The target was a Streptomyces protein from peptidase inhibitor family I36, or possibly one domain of it. The binder was a nanobody of 113 residues, set against a site made of beta strands and nearby loops.

Target sequence: MTRRGKQGAKSWPRHRRNPRFTATKATPGLQLSCRYGYLCMDVRGTVFNYYTCGLWTVSNWWGTGPWINNQTKGTVARFYRQSGNELWRSTAYSSGTADWAPVYSLRPC

Starting nanobody: DVQLVESGGGLVQPGGSLRLSCAASESIAGTIFMAWYRQGPGEQRELVAVIAQSGPIAYADSVKGRFTISRDNAKNMVYLLMSNLRPEDTAVYYCNRGDEDPWGQGTQVTVSS

In silico complex, binder last:
């Protein structure tokens, strides 16, 4: 768990043990860390961590950064250009680097 | 800690627009990301949009092309501009620092013909 909610006076149901989405700050000079079950992307120093399926539209994504597909083995993450055409995909477990500029949407699992 | 006050909701016809505001009682300039969530009747709260401090933005598929998140750090404000609203967008909308306490009261958005 890289991020966790806290209970408050007007809170809704308690946060999940595995938050569906978190964002964390990348640590310069260190390898990207990605929790089991997550798809993680480092976009200009912000790490987006997904523990959910479905399509996500992204904006202002550019720069080259690492990613890790640490979802359950065999799970496919897909990355799409603005047209909706698939740019590339990743099958867990795998990792690499990507240029984020052509990516306009992505689908964990 | 931080108090979050959502506003700008209301009753609107399908196809209409609303601009939601989130006022924070403390600086949000150092917050890694801010997000909008919504919860419809009898539903679980769902993430709608995220804006990172460094600029990258992400939207749930259900609102793509219709909603725009932004932040004004100088005013400690986060906004959600909603356009082409649909009945399915009816919910209480909340801003938050990452699905954690504290939560505000939310602002009701009702889309009805």
């Amino acid at each position: 768990m890289t991020r966790r909610g806290k209970q408050g006076a007007k809170s809704w149901p308690r946060h999940r043990r595995n938050p569906r989405f978190t964002a964390t700050k990348a640590t310069p000079g260190l390898q990207l860390s990605c929790r089991y079950g997550y798809l993680c992307m480092d976009v200009r120093g912000t790490v987006f961590n997904y523990y959910t399926c479905g399509l996500w539209t992204v904006s202002n994504w550019w720069g080259t950064g690492p990613w890790i597909n640490n979802q359950t083995k065999g799970t496919v993450a897909r990355f799409y250009r603005q047209s909706g055409n698939e740019l590339w995909r990743s099958t867990a477990y795998s990792s690499g680097t990507a240029d984020w500029a052509p990516v306009y949407s992505l689908r964990p699992c | 800690d931080v108090q979050l006050v959502e506003s700008g909701g209301g009753l609107v016809q399908p196809g209409g627009s609303l601009r939601l505001s989130c006022a924070a009682s403390e600086s949000i300039a150092g917050t890694i990301f801010m997000a909008w969530y919504r919860q419809g009747p009898g539903e679980q709260r769902e993430l709608v949009a995220v804006i990172a401090q460094s600029g990258p933005i992400a939207y749930a598929d259900s609102v793509k092309g219709r909603f725009t998140i932004s932040r004004d750090n100088a005013k400690n404000m986060v906004y959600l501009l909603m356009s082409n609203l649909r009945p399915e967008d009816t919910a209480v909308y909340y801003c938050n620092r990452g699905d954690e306490d504290p939560w505000g009261q939310g602002t009701q958005v009702t889309v009805s013909s």

Numbering runs sequentially along each chain, with no antibody scheme. The target's site included strand residues Phe21 to Lys25, Val43, Thr46, Phe48 and Leu55 to Ser59, along with loop residues Arg44, Asn60 and Trp61. The nanobody initially met it with CDR1, CDR2, some framework and one CDR3 residue. Every structure and outcome here was computed, not measured.

Each round mutated the best design so far and was judged against it.

## Round 1: positions 52 and 101

When p.Ala52Asp + p.Asp101Leu was introduced into the starting nanobody, predicted binding declined sharply. Ala52 in CDR2 had rested against the target's Thr46, and Asp101 in CDR3 against its Gln7. The variant could not be placed reliably on the target. Putting a charge where a small methyl group packed may have been costly, but either mutation could have been responsible. Both were dropped.

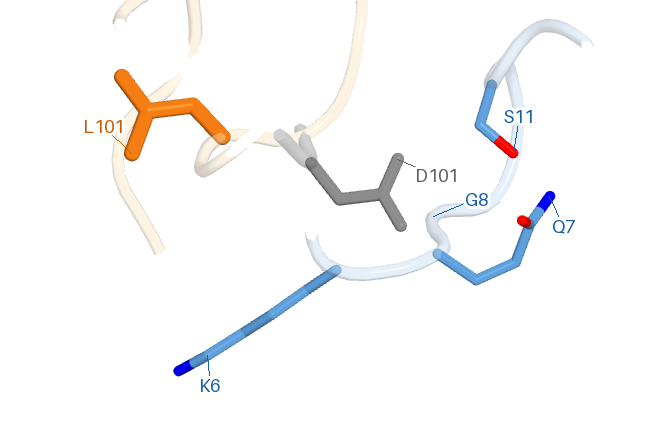
The p.Asp101Leu site near the target's Gln7, with the variant laid onto the earlier pose; in all close-ups the old side chain is gray, the new one orange and target residues blue. Here and below, any dashes link polar atoms that lie close in one sampled model; the text goes by what most predictions agree on, which may be fewer bonds.

## Round 2: positions 33 and 56

Once p.Phe33Leu + p.Pro56Ile was in the sequence, predicted affinity was far lower. Phe33 in CDR1 had covered the target's Ala23, while Pro56 in CDR2 nestled against its Val43, Arg44 and Phe48. No dependable pose emerged, so the pair was discarded. Both replacements were hydrophobic, which suggests that shape mattered at one or both sites.

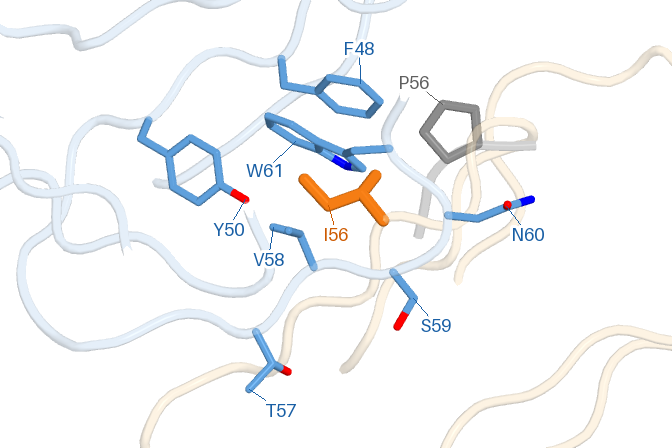
The p.Pro56Ile mutation, with target residues including Phe48, Ser59 and Trp61.

## Round 3: positions 33 and 56

Following p.Phe33Val + p.Pro56Asn, the target was predicted to be bound much less well. The same contacts were at stake, and again the binding position was uncertain. Valine has less reach than phenylalanine, and asparagine replaces proline's rigid, nonpolar ring with a flexible, polar side chain. Either could have loosened the fit, and neither was kept.

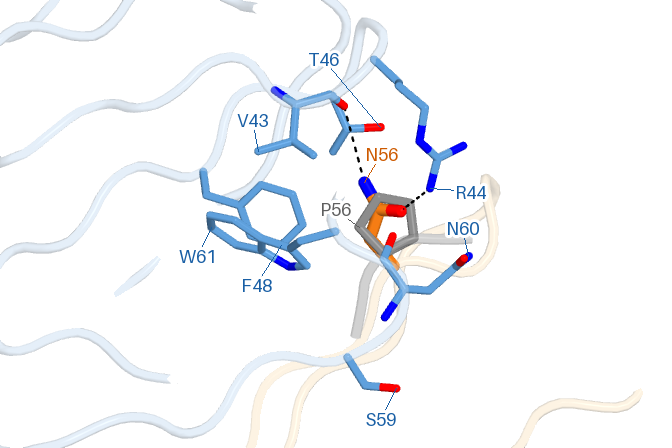
The p.Pro56Asn mutation, with target residues including Val43, Arg44 and Phe48.

## Round 4: positions 32 and 54

Swapped into the starting design, p.Ile32Val + p.Ser54Asp greatly boosted predicted binding. In CDR1, Ile32 had packed against the target's Thr24 and Lys25, whereas Val32 only grazed its Lys25 and Thr46. In CDR2, Ser54 had hydrogen bonded to the target's Thr46 and made a backbone hydrogen bond with Arg44, whereas Asp54 just brushed Arg44.

These thinner contacts did not explain the gain. A negative charge near the target's positive Lys25 and Arg44 plausibly helped, though the mutations were never separated. Both were carried forward.

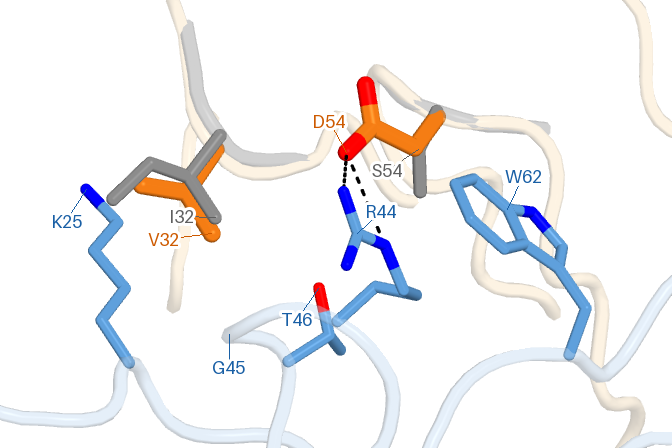
The p.Ile32Val + p.Ser54Asp mutations near the target's Lys25, Arg44 and Thr46, with the old binder laid onto the new pose.

## Round 5: position 59

The prediction for p.Tyr59Phe was that it left binding about unchanged. In the best design so far, Tyr59 of CDR2 lay only lightly against the target's Trp56. Phe59 made a backbone-to-backbone hydrogen bond with the target's Thr57, as tyrosine had in the starting design. The hydroxyl therefore seemed dispensable, but removing it offered no advantage and Tyr59 stayed.

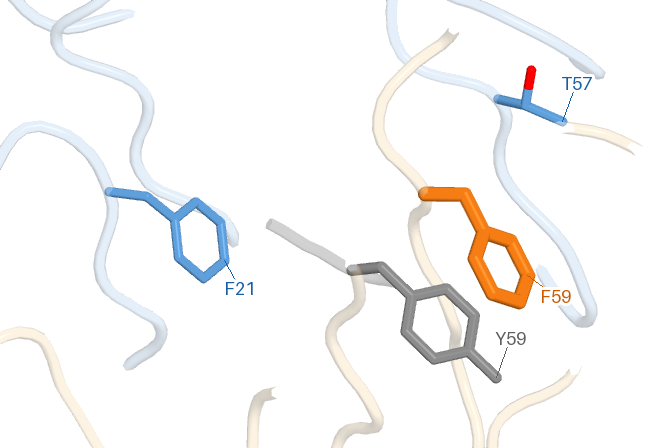
The p.Tyr59Phe mutation beside the target's Phe21 and Thr57.

## Round 6: positions 33 and 57

Modelled binding under p.Phe33Met + p.Ile57Phe was severely impaired. Met33 retained the contact with the target's Ala23 and also reached its Phe21. In CDR2, Phe57 preserved isoleucine's backbone hydrogen bonds with the target's Ser59 and Trp61, and extended its packing from Ser59 to Asn60. Nothing in those contacts accounted for the decline, a reminder that touching more residues need not mean fitting better. The pair was set aside.

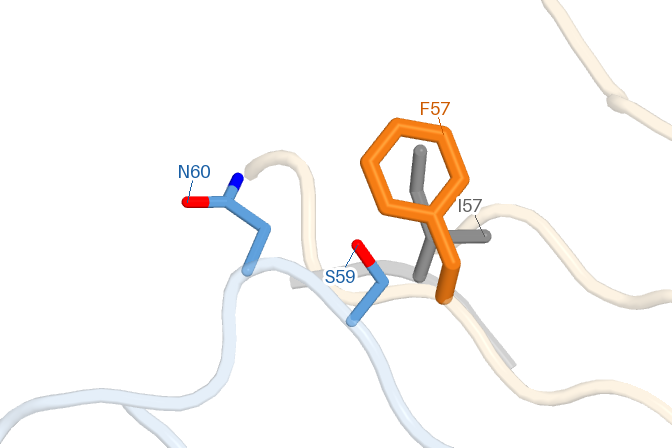
The p.Ile57Phe mutation beside the target's Ser59 and Asn60.

## Round 7: position 59

When p.Tyr59Pro went into the best design so far, predicted binding fell steeply. Tyrosine's light touch on the target's Trp56 gave way to a complex with no trustworthy pose. Proline lacks a backbone NH and fits poorly within beta strands, so it probably disrupted the stretch that could pair with the target's Thr57. Tyr59 was retained.

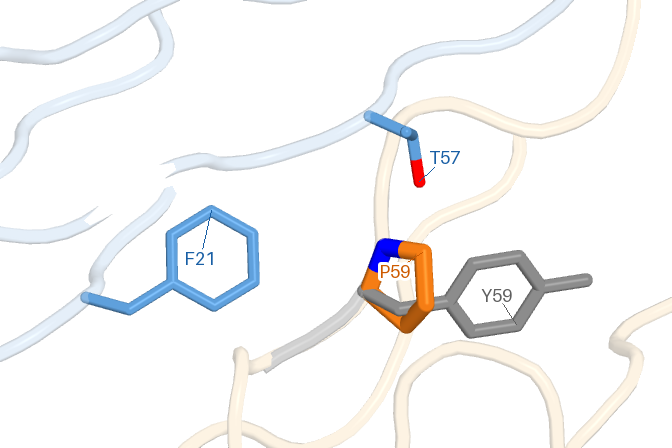
The p.Tyr59Pro mutation near the target's Phe21 and Thr57, with the variant laid onto the earlier pose.

## Round 8: positions 50 and 56

With p.Val50Trp + p.Pro56Gln in the sequence, expected affinity was much lower. Val50 in CDR2 had sat against the target's Phe21, and Pro56 against its Val43, Arg44 and Phe48. The variant found no convincing placement and was dropped. Tryptophan may have been too bulky, or the proline may have been missed. Every replacement of Pro56 up to this point had fared badly, though always alongside another mutation.

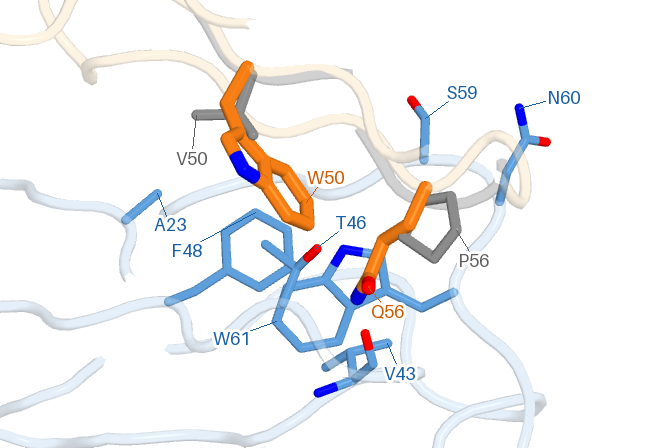
The p.Val50Trp + p.Pro56Gln mutations with target residues including Ala23, Val43 and Phe48, the variant laid onto the earlier pose.

## Round 9: position 58

Following p.Ala58Val, the target was predicted to be bound better than by the best design so far. Ala58 in CDR2 had scarcely reached the target's Phe48 and Tyr50. Val58 packed against its Phe48, Trp56 and Trp61. The added methyl groups likely filled spare room among these aromatic rings, and valine also suits a strand conformation. This mutation joined the two from round 4.

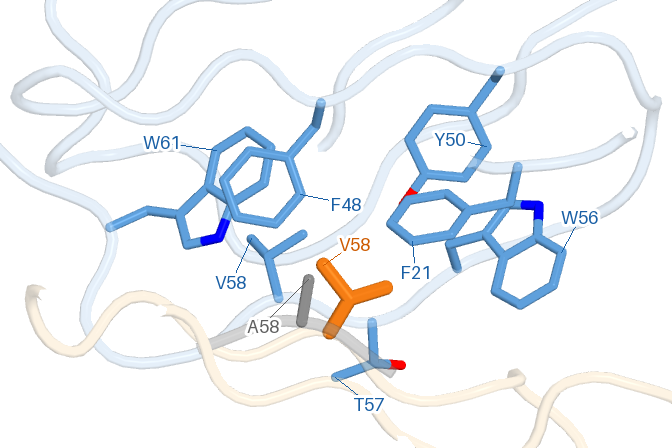
The p.Ala58Val mutation among target residues including Phe48, Trp56 and Trp61.

## Round 10: position 59

Swapped into the updated design, p.Tyr59Trp badly impaired predicted binding. Tyr59 now had its backbone hydrogen bond with the target's Thr57. Trp59 kept that bond and added packing against the target's Thr57 and Ser59, while the binder's Asp61 gained a hydrogen bond to Thr57. The contacts left the loss unexplained. Since phenylalanine had been tolerated, the larger ring may have been awkward to accommodate. It was not adopted.

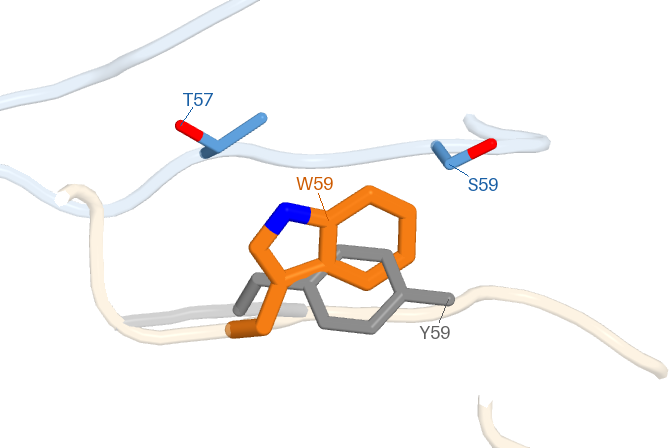
The p.Tyr59Trp mutation beside the target's Thr57 and Ser59.

## Round 11: positions 57 and 98

The expectation from the model was that p.Ile57Arg + p.Gly98Pro greatly weakened binding. Ile57 had packed on the target's Ser59 and formed backbone hydrogen bonds with Ser59 and Trp61, while Gly98 in CDR3 had no lasting contact. The variant's pose was unresolved. Arginine brought charge to a packing position and proline could have distorted CDR3, but their effects could not be told apart. Neither went forward.

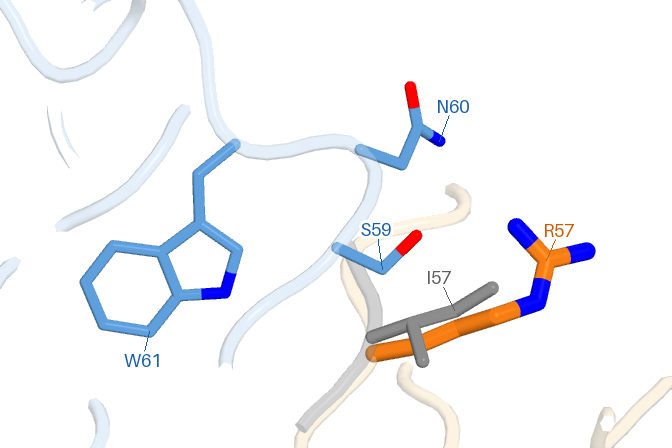
The p.Ile57Arg mutation near the target's Ser59, Asn60 and Trp61.

## Round 12: positions 59 and 99

Predicted binding under p.Tyr59Trp + p.Asp99Tyr was much poorer. Tyr59 had paired with the target's Thr57, and Asp99 in CDR3 had skimmed its Trp12. No reliable arrangement was found for the variant, which was discarded. Trp59 alone had already done badly, so the result said little about Tyr99 except that it offered no rescue.

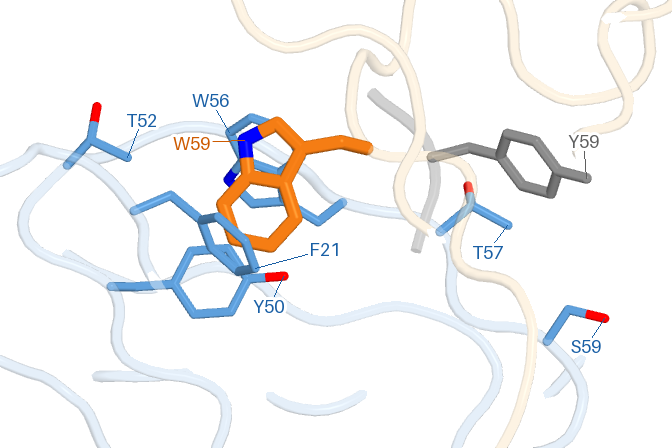
The p.Tyr59Trp mutation near target residues including Trp56, Thr57 and Ser59, with the variant laid onto the earlier pose.

## Round 13: positions 98 and 100

When p.Gly98Val + p.Glu100Trp was introduced into CDR3, computed binding declined sharply. Unlike glycine, Val98 made faint contact with the target's Thr22 and Ala23. Glu100 had grazed the target's Lys10 and Ser11, but Trp100 found no stable partner.

The whole pose also shifted. The binder's Phe33 gained packing on the target's Thr24 and Thr46, and its Asp54 a hydrogen bond to Thr46. In exchange, its Val32 left the target's Thr24, its Val58 left Trp56, and its Arg45 lost a backbone hydrogen bond with Arg20. The added bulk may have displaced better contacts elsewhere, and the pair was dropped.

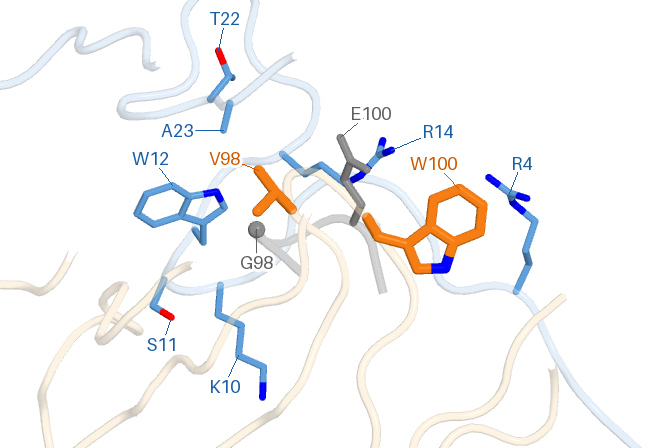
The p.Gly98Val + p.Glu100Trp mutations, with target residues including Lys10, Ser11, Thr22 and Ala23.

## Round 14: position 98

Once p.Gly98Asp was in place, predicted affinity was essentially unchanged. Neither glycine nor aspartate held a contact with the target. Glycine was thus apparently not essential here, although this did not establish that the proline or valine tried earlier was harmless. Gly98 remained.

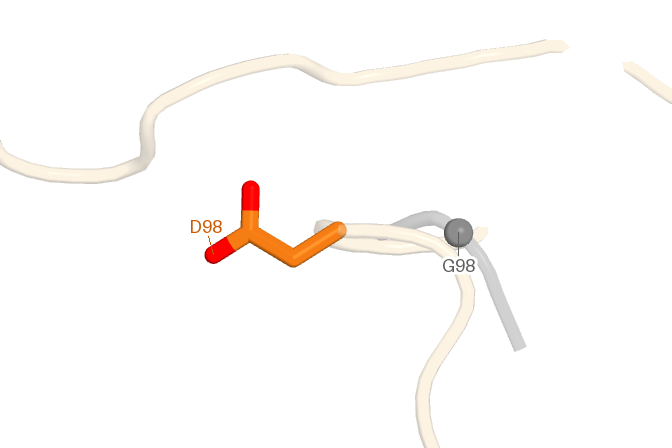
The p.Gly98Asp mutation, with no target residue close enough to be drawn.

## Round 15: position 58

Following p.Val58Asn, the target was predicted to be bound less well. Asn58 still packed against the target's Phe48 and Trp61 and added hydrogen bonds to Tyr50 and Trp61, but it lost valine's contact with Trp56. Elsewhere, the binder's Ala52 gained packing on the target's Phe48, and its Arg45 lost the backbone hydrogen bond with Arg20. The new bonds probably did not repay the cost of burying a polar amide among aromatic rings. Val58 stayed.

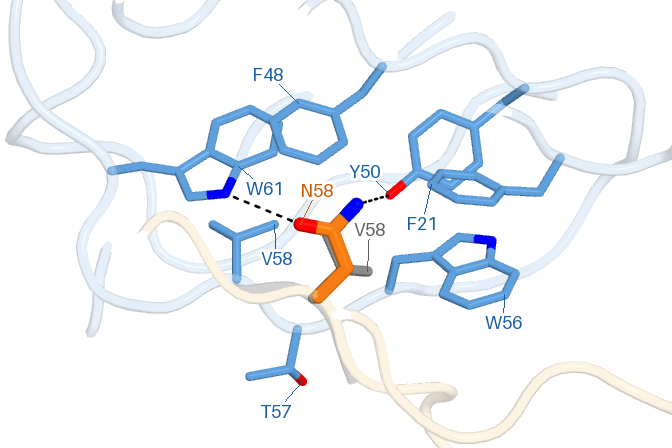
The p.Val58Asn mutation among target residues including Phe48, Tyr50, Trp56 and Trp61.

## Round 16: position 55

Swapped into the best design so far, p.Gly55His heavily impaired modelled binding. Gly55 in CDR2 had made a backbone hydrogen bond with the target's Asn60, and the histidine variant could not be positioned with any certainty. Glycine permits tight turns and close approaches, so a ring here may have strained the loop or crowded the target. Gly55 was kept.

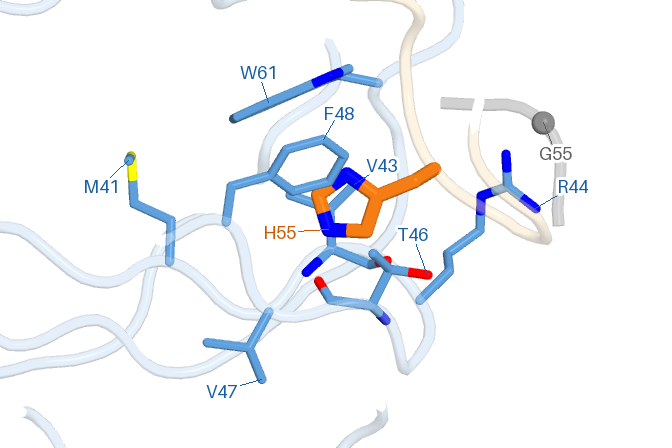
The p.Gly55His mutation near target residues including Val43, Arg44 and Trp61, with the variant laid onto the earlier pose.

## Round 17: positions 33 and 57

The prediction was that p.Phe33Trp + p.Ile57Met strengthened binding. Phe33 by now packed on the target's Phe21 and Ala23. Trp33 held both, added Thr22 and hydrogen bonded to the backbone of Ala23. Met57 reproduced isoleucine's packing on the target's Ser59 and its backbone bonds with Ser59 and Trp61, while the binder's Ala60 lost contact with the target's Trp56.

Tryptophan offers a broad face and a ring NH, a plausible match for an exposed strand. Methionine's contribution was not isolated, however, so the gain belonged to the pair. Both were kept.

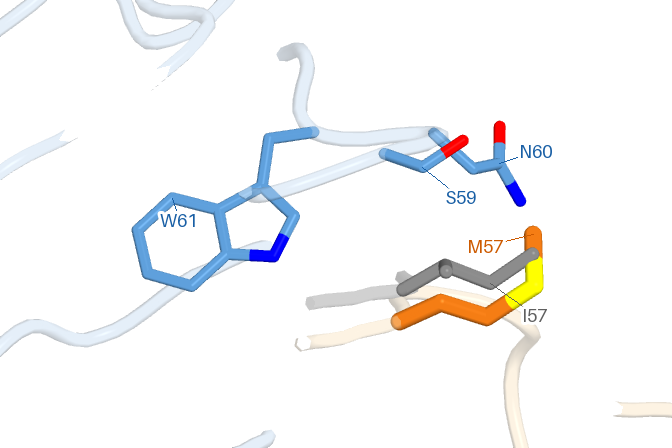
The p.Ile57Met mutation beside the target's Ser59, Asn60 and Trp61.

## What the target wants

The best design overall carried p.Ile32Val + p.Phe33Trp + p.Ser54Asp + p.Ile57Met + p.Ala58Val. It had a confidently modelled interface and was predicted to bind far better than the starting nanobody.

Final nanobody: DVQLVESGGGLVQPGGSLRLSCAASESIAGTVWMAWYRQGPGEQRELVAVIAQDGPMVYADSVKGRFTISRDNAKNMVYLLMSNLRPEDTAVYYCNRGDEDPWGQGTQVTVSS

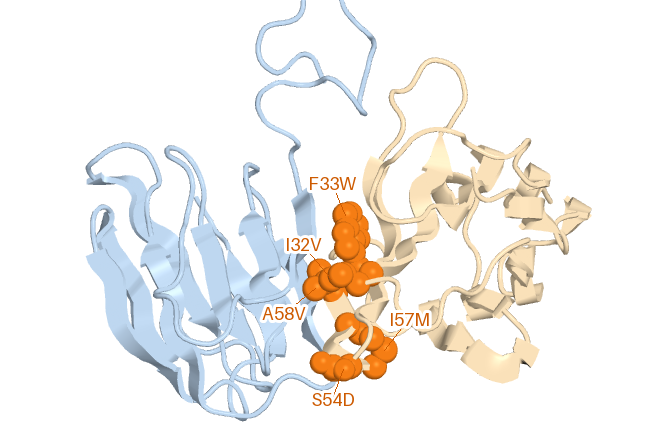
The whole final complex, with the target pale blue, the binder pale orange and side chains that differ from the start as orange spheres.

The predictions favored a binder that ran CDR2 and the adjoining framework along the target's strand. Its Met57, Tyr59 and Asp61 paired backbone to backbone with the target's Ser59, Thr57 and Leu55, respectively. Binder position 59 accepted tyrosine or phenylalanine, and position 57 suited isoleucine or methionine. Just before them, Gly55 bonded to the target's Asn60 and Pro56 packed against its Val43, Arg44 and Phe48.

The target's aromatic patch of Phe21, Phe48, Trp56 and Trp61 favored compact hydrophobic partners, most clearly valine at binder position 58, with Leu47 and Val50 packing alongside. The best design also laid Trp33 across the target's Phe21 to Ala23 and Val32 against its Thr24. The target's Lys25 appeared to suit polar, acidic company, forming a salt bridge with the binder's Asp54 and a hydrogen bond with its Gln53.

The predictions argued against proline or tryptophan at binder position 59, histidine at 55 and asparagine at 58. On evidence from paired mutations only, they also discouraged replacing Pro56, shrinking the aromatic at 33, and putting bulk at 50, charge at 52, or phenylalanine or arginine at 57. No CDR3 mutation brought a predicted gain. The models favored an intact backbone pairing with well-fitted side chains around it, and extra contacts alone were no guarantee of improvement.